# Nanobody side chains at the surface of a YlxQ family protein

The target is a YlxQ family RNA-binding protein from Bacillales, or possibly one domain of it: MKKQSNWESILGLAQRAGKIISGEELVVREIRRKKARLVLLAGDASENTKKKITDKAHYYKVPVVFVDNRASLGHAIGKEHRVTAAVLDEGFANKLIAILGQ

The starting binder is a 125-residue nanobody: QVQLVESGGGSVQAGGSLRLSCVASGDLSGYAALGWFRQAPGKEREGVAALLPRVGRTYYADSVKGRFTVSLDNAKNTVYLQMNSLKPEDTALYYCAAAKVLDLGGGIFSNYDYWGQGTQVTVSA

Structure prediction before any mutation:
Amino acid sequence: MKKQSNWESILGLAQRAGKIISGEELVVREIRRKKARLVLLAGDASENTKKKITDKAHYYKVPVVFVDNRASLGHAIGKEHRVTAAVLDEGFANKLIAILGQ
Amino acid sequence: QVQLVESGGGSVQAGGSLRLSCVASGDLSGYAALGWFRQAPGKEREGVAALLPRVGRTYYADSVKGRFTVSLDNAKNTVYLQMNSLKPEDTALYYCAAAKVLDLGGGIFSNYDYWGQGTQVTVSA
């Protein structure tokens, strides 16, 4: 059985609570609507995708973090591969951000 | 791209206080993290304190907890490091830095994009 990392477990809970959206277009939309509380970006996303998402999040003052890769991100939310996702709930976003201090 | 300029360094006796300032050429509130780092002669650069502007969270290296405080003045585009109860081992070149994106695997002191030139802090016994 694969050992699940702390961020994957938190993200899985958020997905089951209906607080995650994924996909580049939807993530950009929720950044612009000021609904995104945290954006996750796969470390193996293309440079074009990284720049687009990072620039948009910077403009709207939404925090962005890198995670391992698109397979891990997709798996955490019950999908195959995802290059980006947004957390729409401040509580889950804060739990993920707290990992940075560990 | 933001330009960062540190000031406020100097010499102080152990037990003293200093406040470092880092003035930015532009708005800092959109960055994932603002951080202070230091490098003593012969040592690797290390993270000292960080602040996440959007959520207001602060982080400190164990060696400075309770003595140092990081803060941000958005109106002045300035991040501060208040250093109290200084010790000789705090002697180092102190850098301000900003990160556009942090890496969850690398932690709060990883993946910083923009760096100042540093300001020297010297603490004598």

Residues are numbered sequentially along each chain, without an antibody numbering scheme. The site centres on the target's V64–V67 strand. A loop from K61 to P63 leads into it from a helix bearing T54, D55 and H58, while W7 and the helical stretch from N94 to G101 add a largely hydrophobic surface. The nanobody's CDR3 forms backbone hydrogen bonds with the strand, CDR1 lies by H58 and K61, and CDR2 reaches from the loop to the target's G101.

All structures and binding effects described here are computed, and none is measured. Each candidate is compared with its parent, the best design up to that point. All swaps are in the binder.

## CDR2 and CDR1 around the target's loop

The first swap is Y59W. The binder's tyrosine hydrogen-bonds to the backbone of target I97 and rests against L100 and G101. Predicted affinity stays about the same, and the starting design remains the parent. Tryptophan lies against I97 and G101 without the hydrogen bond, which suggests that the bond is dispensable or that the larger ring compensates.

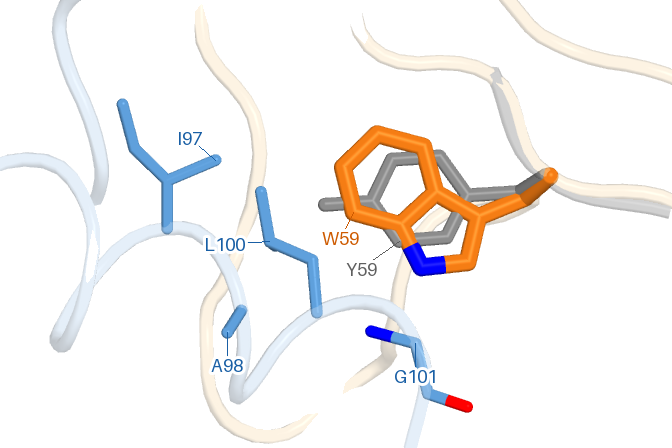
Y59W beside target I97, L100 and G101, with the old side chain gray, the new one orange and target residues blue. Each close-up shows one of several predicted models, with close polar atoms joined by dashes; some don't hold up in repeat predictions, and the text doesn't count them.

R54F replaces an arginine that lies along target K61 and P63 and hydrogen-bonds to the K61 backbone. This swap is expected to enhance affinity and is carried forward. The ring contacts P63 and I97, and binder Y59 loses its hydrogen bond. A nonpolar group probably suits these neighbours better than a positive charge close to a lysine.

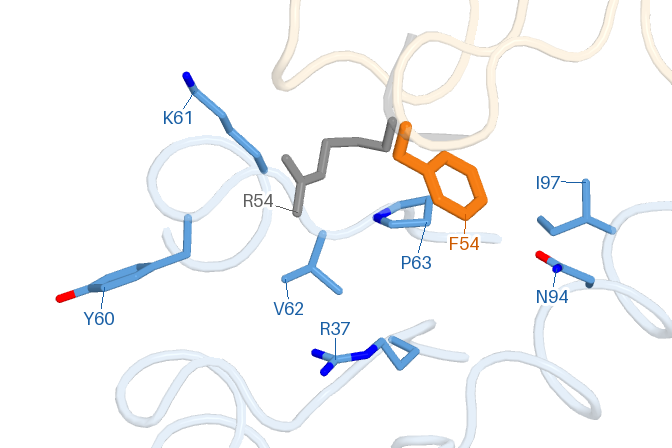
R54F with target K61, V62, P63 and I97.

In S29K, the outgoing serine both touches and hydrogen-bonds to target K61. The result is a predicted loss, so serine stays. The new lysine still touches K61 but makes no hydrogen bond, and the like charges may repel.

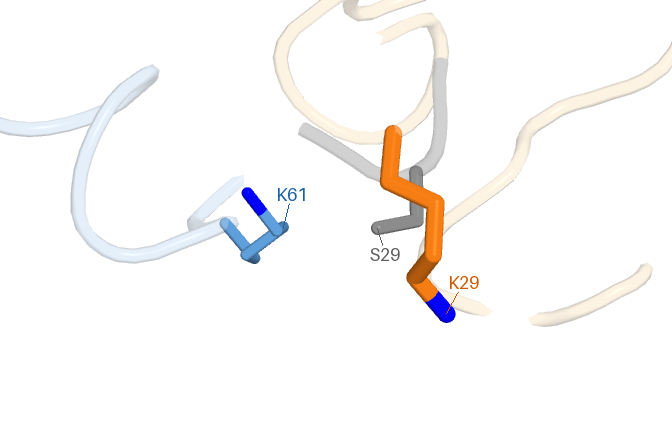
S29K beside target K61.

G30Q adds a side chain where glycine hydrogen-bonds through its backbone to target H58. The model finds little difference, and the parent is kept. Glutamine only grazes H58. Binder Y59 regains its hydrogen bond while binder K100 loses its salt bridge to target D55, so small shifts may cancel.

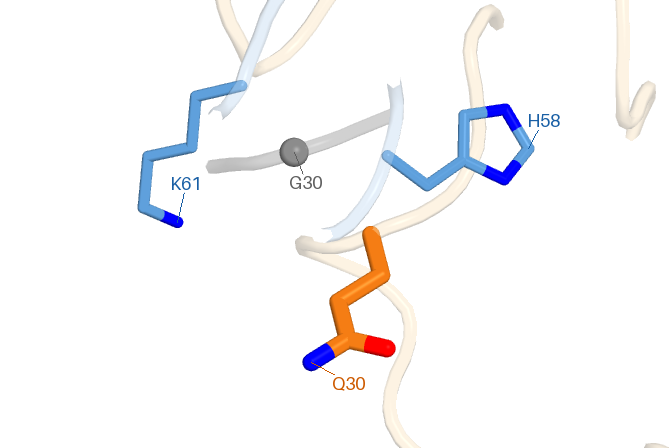
G30Q with target H58 and K61.

## CDR3 and its neighbours on the strand and helix

L104T alters a leucine that nestles among target W7, V65, I99 and L100 and forms a backbone hydrogen bond with F66. The candidate is less likely to bind, by the model, and is set aside. Threonine keeps that bond, adds another to the F66 backbone and touches V67 and L100, but no longer reaches W7, V65 or I99. The extra polar contact seems a poor exchange for filling this hydrophobic pocket.

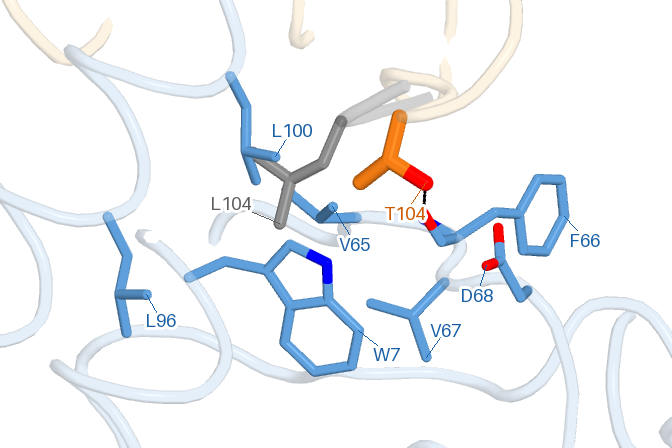
L104T with target W7, V65, F66, V67 and L100.

The next candidate combines F54G and I108F. In the parent, F54 contacts target P63 and I97, while I108 leans on L100 and shares a backbone hydrogen bond with it. A large predicted loss follows, and neither swap is kept. The model cannot place this binder with confidence. Removing one ring could cost packing and adding the other could cause crowding, but their effects cannot be separated.

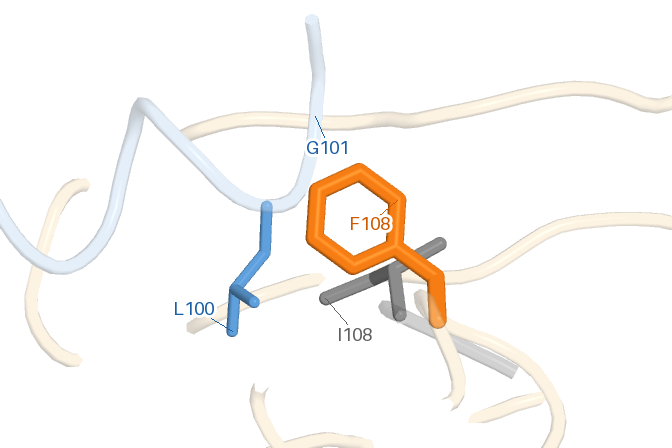
I108F beside target L100 and G101.

L102F and L104F are made together. Binder L102 forms backbone hydrogen bonds with target V64 and F66 and touches L100, and L104 occupies the pocket by W7. The pair is expected to reduce affinity sharply, so both leucines remain. No reliable pose emerges. The rings may be too bulky for the space along the strand, though either alone could be responsible.

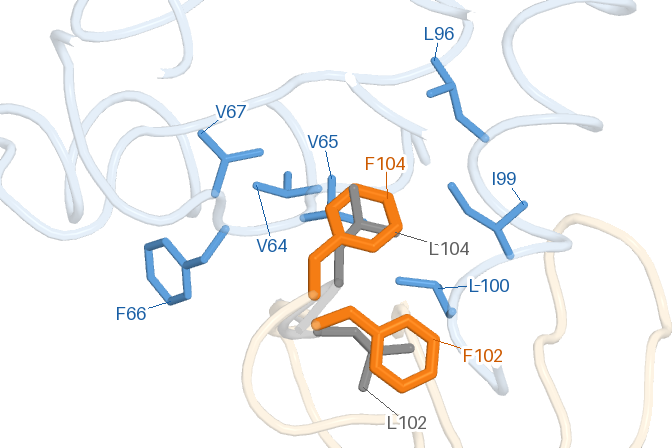
L102F and L104F with target V64–V67, I99 and L100.

G107L replaces a glycine that just brushes target L100. By the model, this candidate is far less likely to bind, and it is dropped. With its position on the target uncertain, there are no contacts to interpret. The loop may need glycine's small size or unusual backbone freedom.

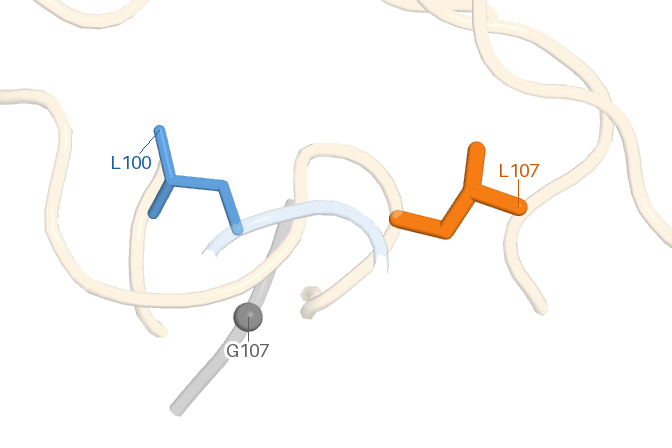
G107L, overlaid on the parent's pose, beside target L100.

A32F enlarges a CDR1 alanine that has only slight contact with target V64. A predicted gain makes this candidate the new parent. The ring reaches P63, V65 and L100, and binder L104 now also touches V67. Filling this hydrophobic space apparently outweighs losing the salt bridge from binder K100 and the backbone bond from binder L102 to target V64.

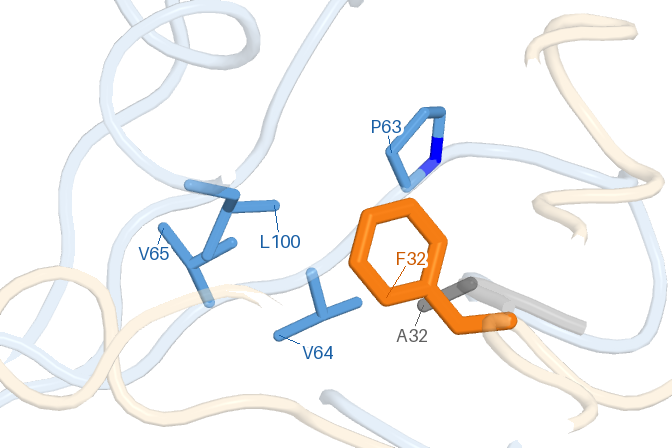
A32F with target P63, V64, V65 and L100.

L102I moves the branch point of a side chain that rests on target L100, at a residue whose backbone bonds to F66. The swap is expected to reduce affinity and is not adopted. Isoleucine preserves both interactions, so the contacts do not explain the loss. Branching next to the backbone may simply fit less well.

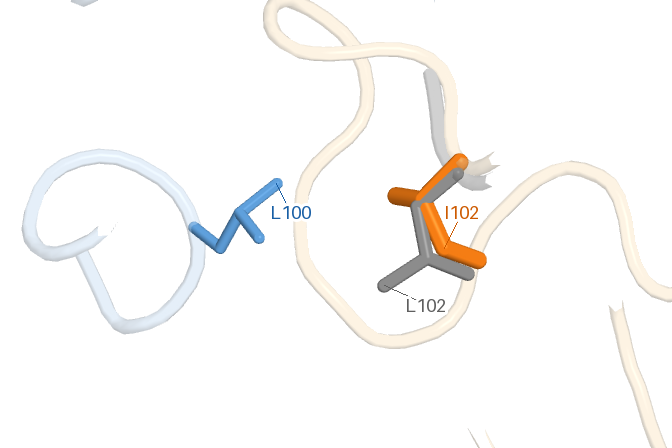
L102I beside target L100.

L102E substitutes an acid for the same leucine, with its L100 contact and F66 backbone bond. Here the predicted loss is large, and leucine is again retained. The model offers no trustworthy arrangement of the complex. A carboxylate would probably be costly to bury where leucine meets a nonpolar surface.

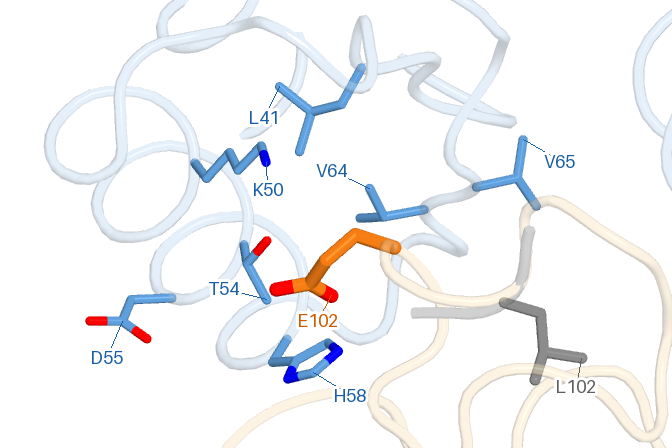
L102E, overlaid on the parent's pose, with target K50, T54, D55, H58, V64 and V65.

## The binder's loops from target H58 to L100

G30R and V101G arrive together. In the current parent, G30 lightly touches target H58 and K61, while V101 presses against T54, V64, V65 and F66. The pair is expected to enhance affinity greatly, and both swaps are carried forward. Arginine lies along H58 and K61, bonds to H58 through its own backbone and hydrogen-bonds to the backbone of target Y59. G101 in the binder barely meets V64 and F66, yet the K100 salt bridge and the L102 backbone bond to V64 return. Arginine may anchor CDR1, and glycine may let CDR3 settle against the strand, but neither is tested alone.

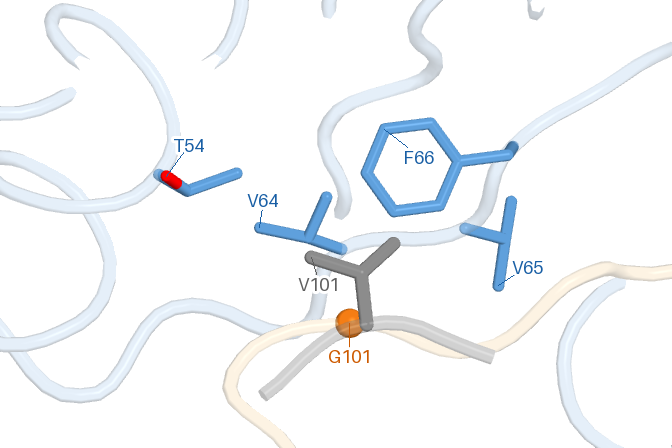
V101G with target T54, V64, V65 and F66.

Y31F removes the hydroxyl from a tyrosine lying against target H58. Predicted binding is essentially unchanged, so the parent stands. Phenylalanine makes the same contact, implying that the hydroxyl contributes little.

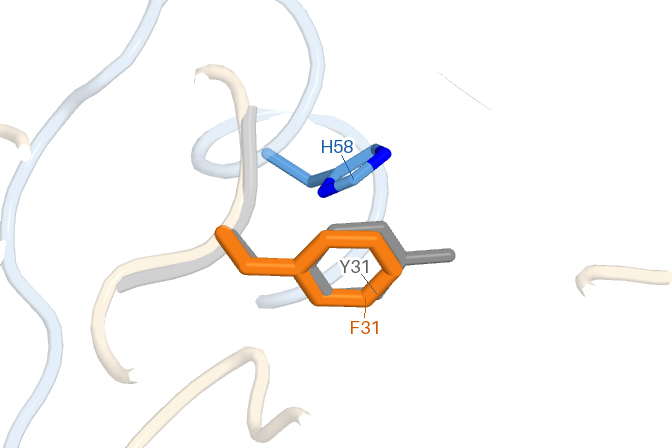
Y31F beside target H58.

F54E replaces the ring that now covers target K61, V62 and P63. The model makes this candidate much less likely to bind, and phenylalanine stays. Glutamate touches only K61, without a salt bridge, and binder R30 loses its packing and its bond to target Y59. Since arginine also fares worse than phenylalanine here, the position seems to favor nonpolar surface over either charge.

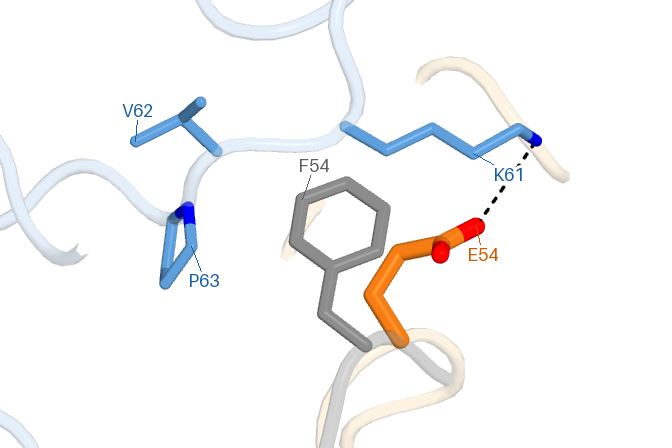
F54E with target K61, V62 and P63.

Y31F is then paired with F32V. The tyrosine touches target H58, and F32 spans P63, V64, I97 and L100. The outcome is a predicted loss, and the pair is discarded. F31 keeps the H58 contact, but V32 reaches only P63. Because Y31F alone makes little difference on this parent, the valine is the likely cause: like the original alanine, it appears too small for the space.

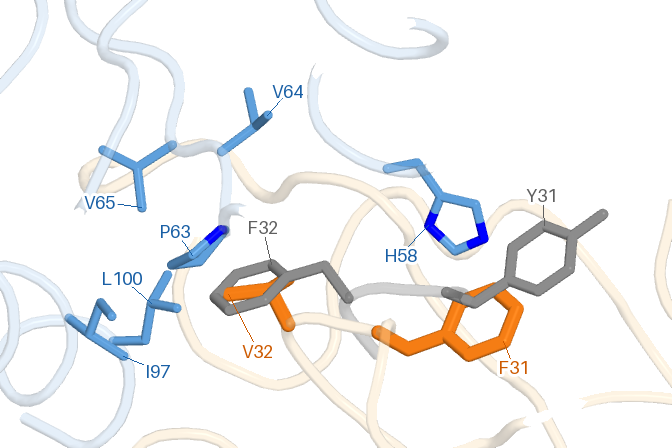
Y31F and F32V with target H58, P63, V64, I97 and L100.

G107W puts a large ring in place of the glycine that skims target L100. It is expected to reduce affinity severely and is rejected. Tryptophan makes only a glancing contact with target Q102, while binder S29 loses its hydrogen bond to K61 and binder L102 its bond to V64. As with leucine, bulk here probably disturbs the loop while gaining little contact.

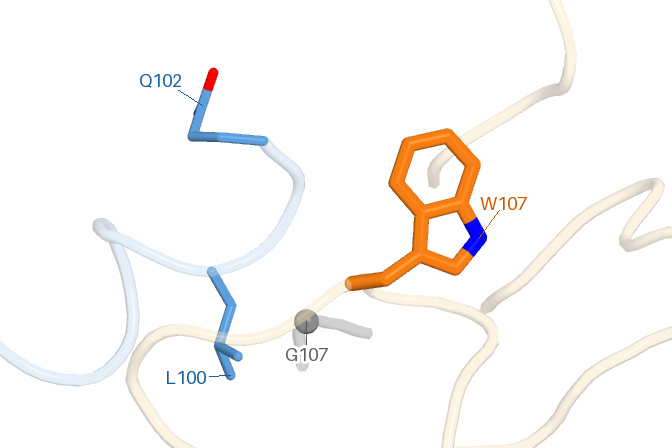
G107W with target L100 and Q102.

## What the target favors

The best design carries G30R, A32F, R54F and V101G. It has a confidently modelled interface and a large predicted gain over the start.

Its sequence is: QVQLVESGGGSVQAGGSLRLSCVASGDLSRYFALGWFRQAPGKEREGVAALLPFVGRTYYADSVKGRFTVSLDNAKNTVYLQMNSLKPEDTALYYCAAAKGLDLGGGIFSNYDYWGQGTQVTVSA

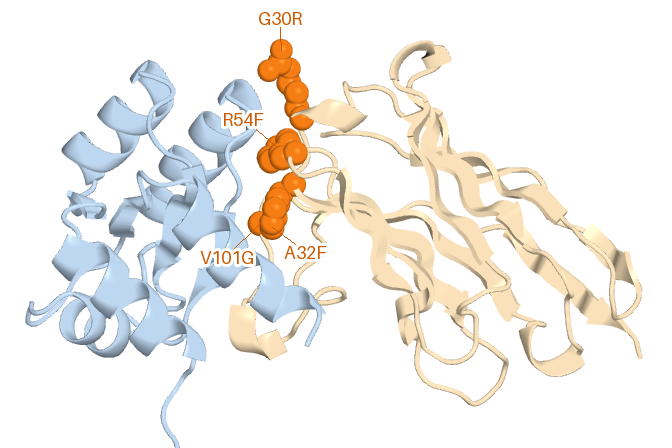
The final complex, with the target pale blue, the binder pale orange and side chains that differ from the start as orange spheres.

The predictions favor a CDR3 that pairs its backbone with target V64 and F66, with leucine at binder position 102 against L100 and at 104 in the pocket by W7, V65 and I99. Binder I108 also holds L100, and binder K100 pairs with target D55. Phenylalanine is preferred at binder position 32, between target P63 and L100, and at 54, over the K61–P63 loop. Near target H58 and K61, the model favors serine over lysine at binder position 29, and arginine at 30 together with glycine at 101. Binder positions 31 and 59 each tolerate the alternative aromatic residue tried.

In the binder, the predictions argue against charge at 54, an acid or isoleucine at 102, a small side chain at 32, threonine at 104, phenylalanines at both 102 and 104, and a bulky replacement for G107.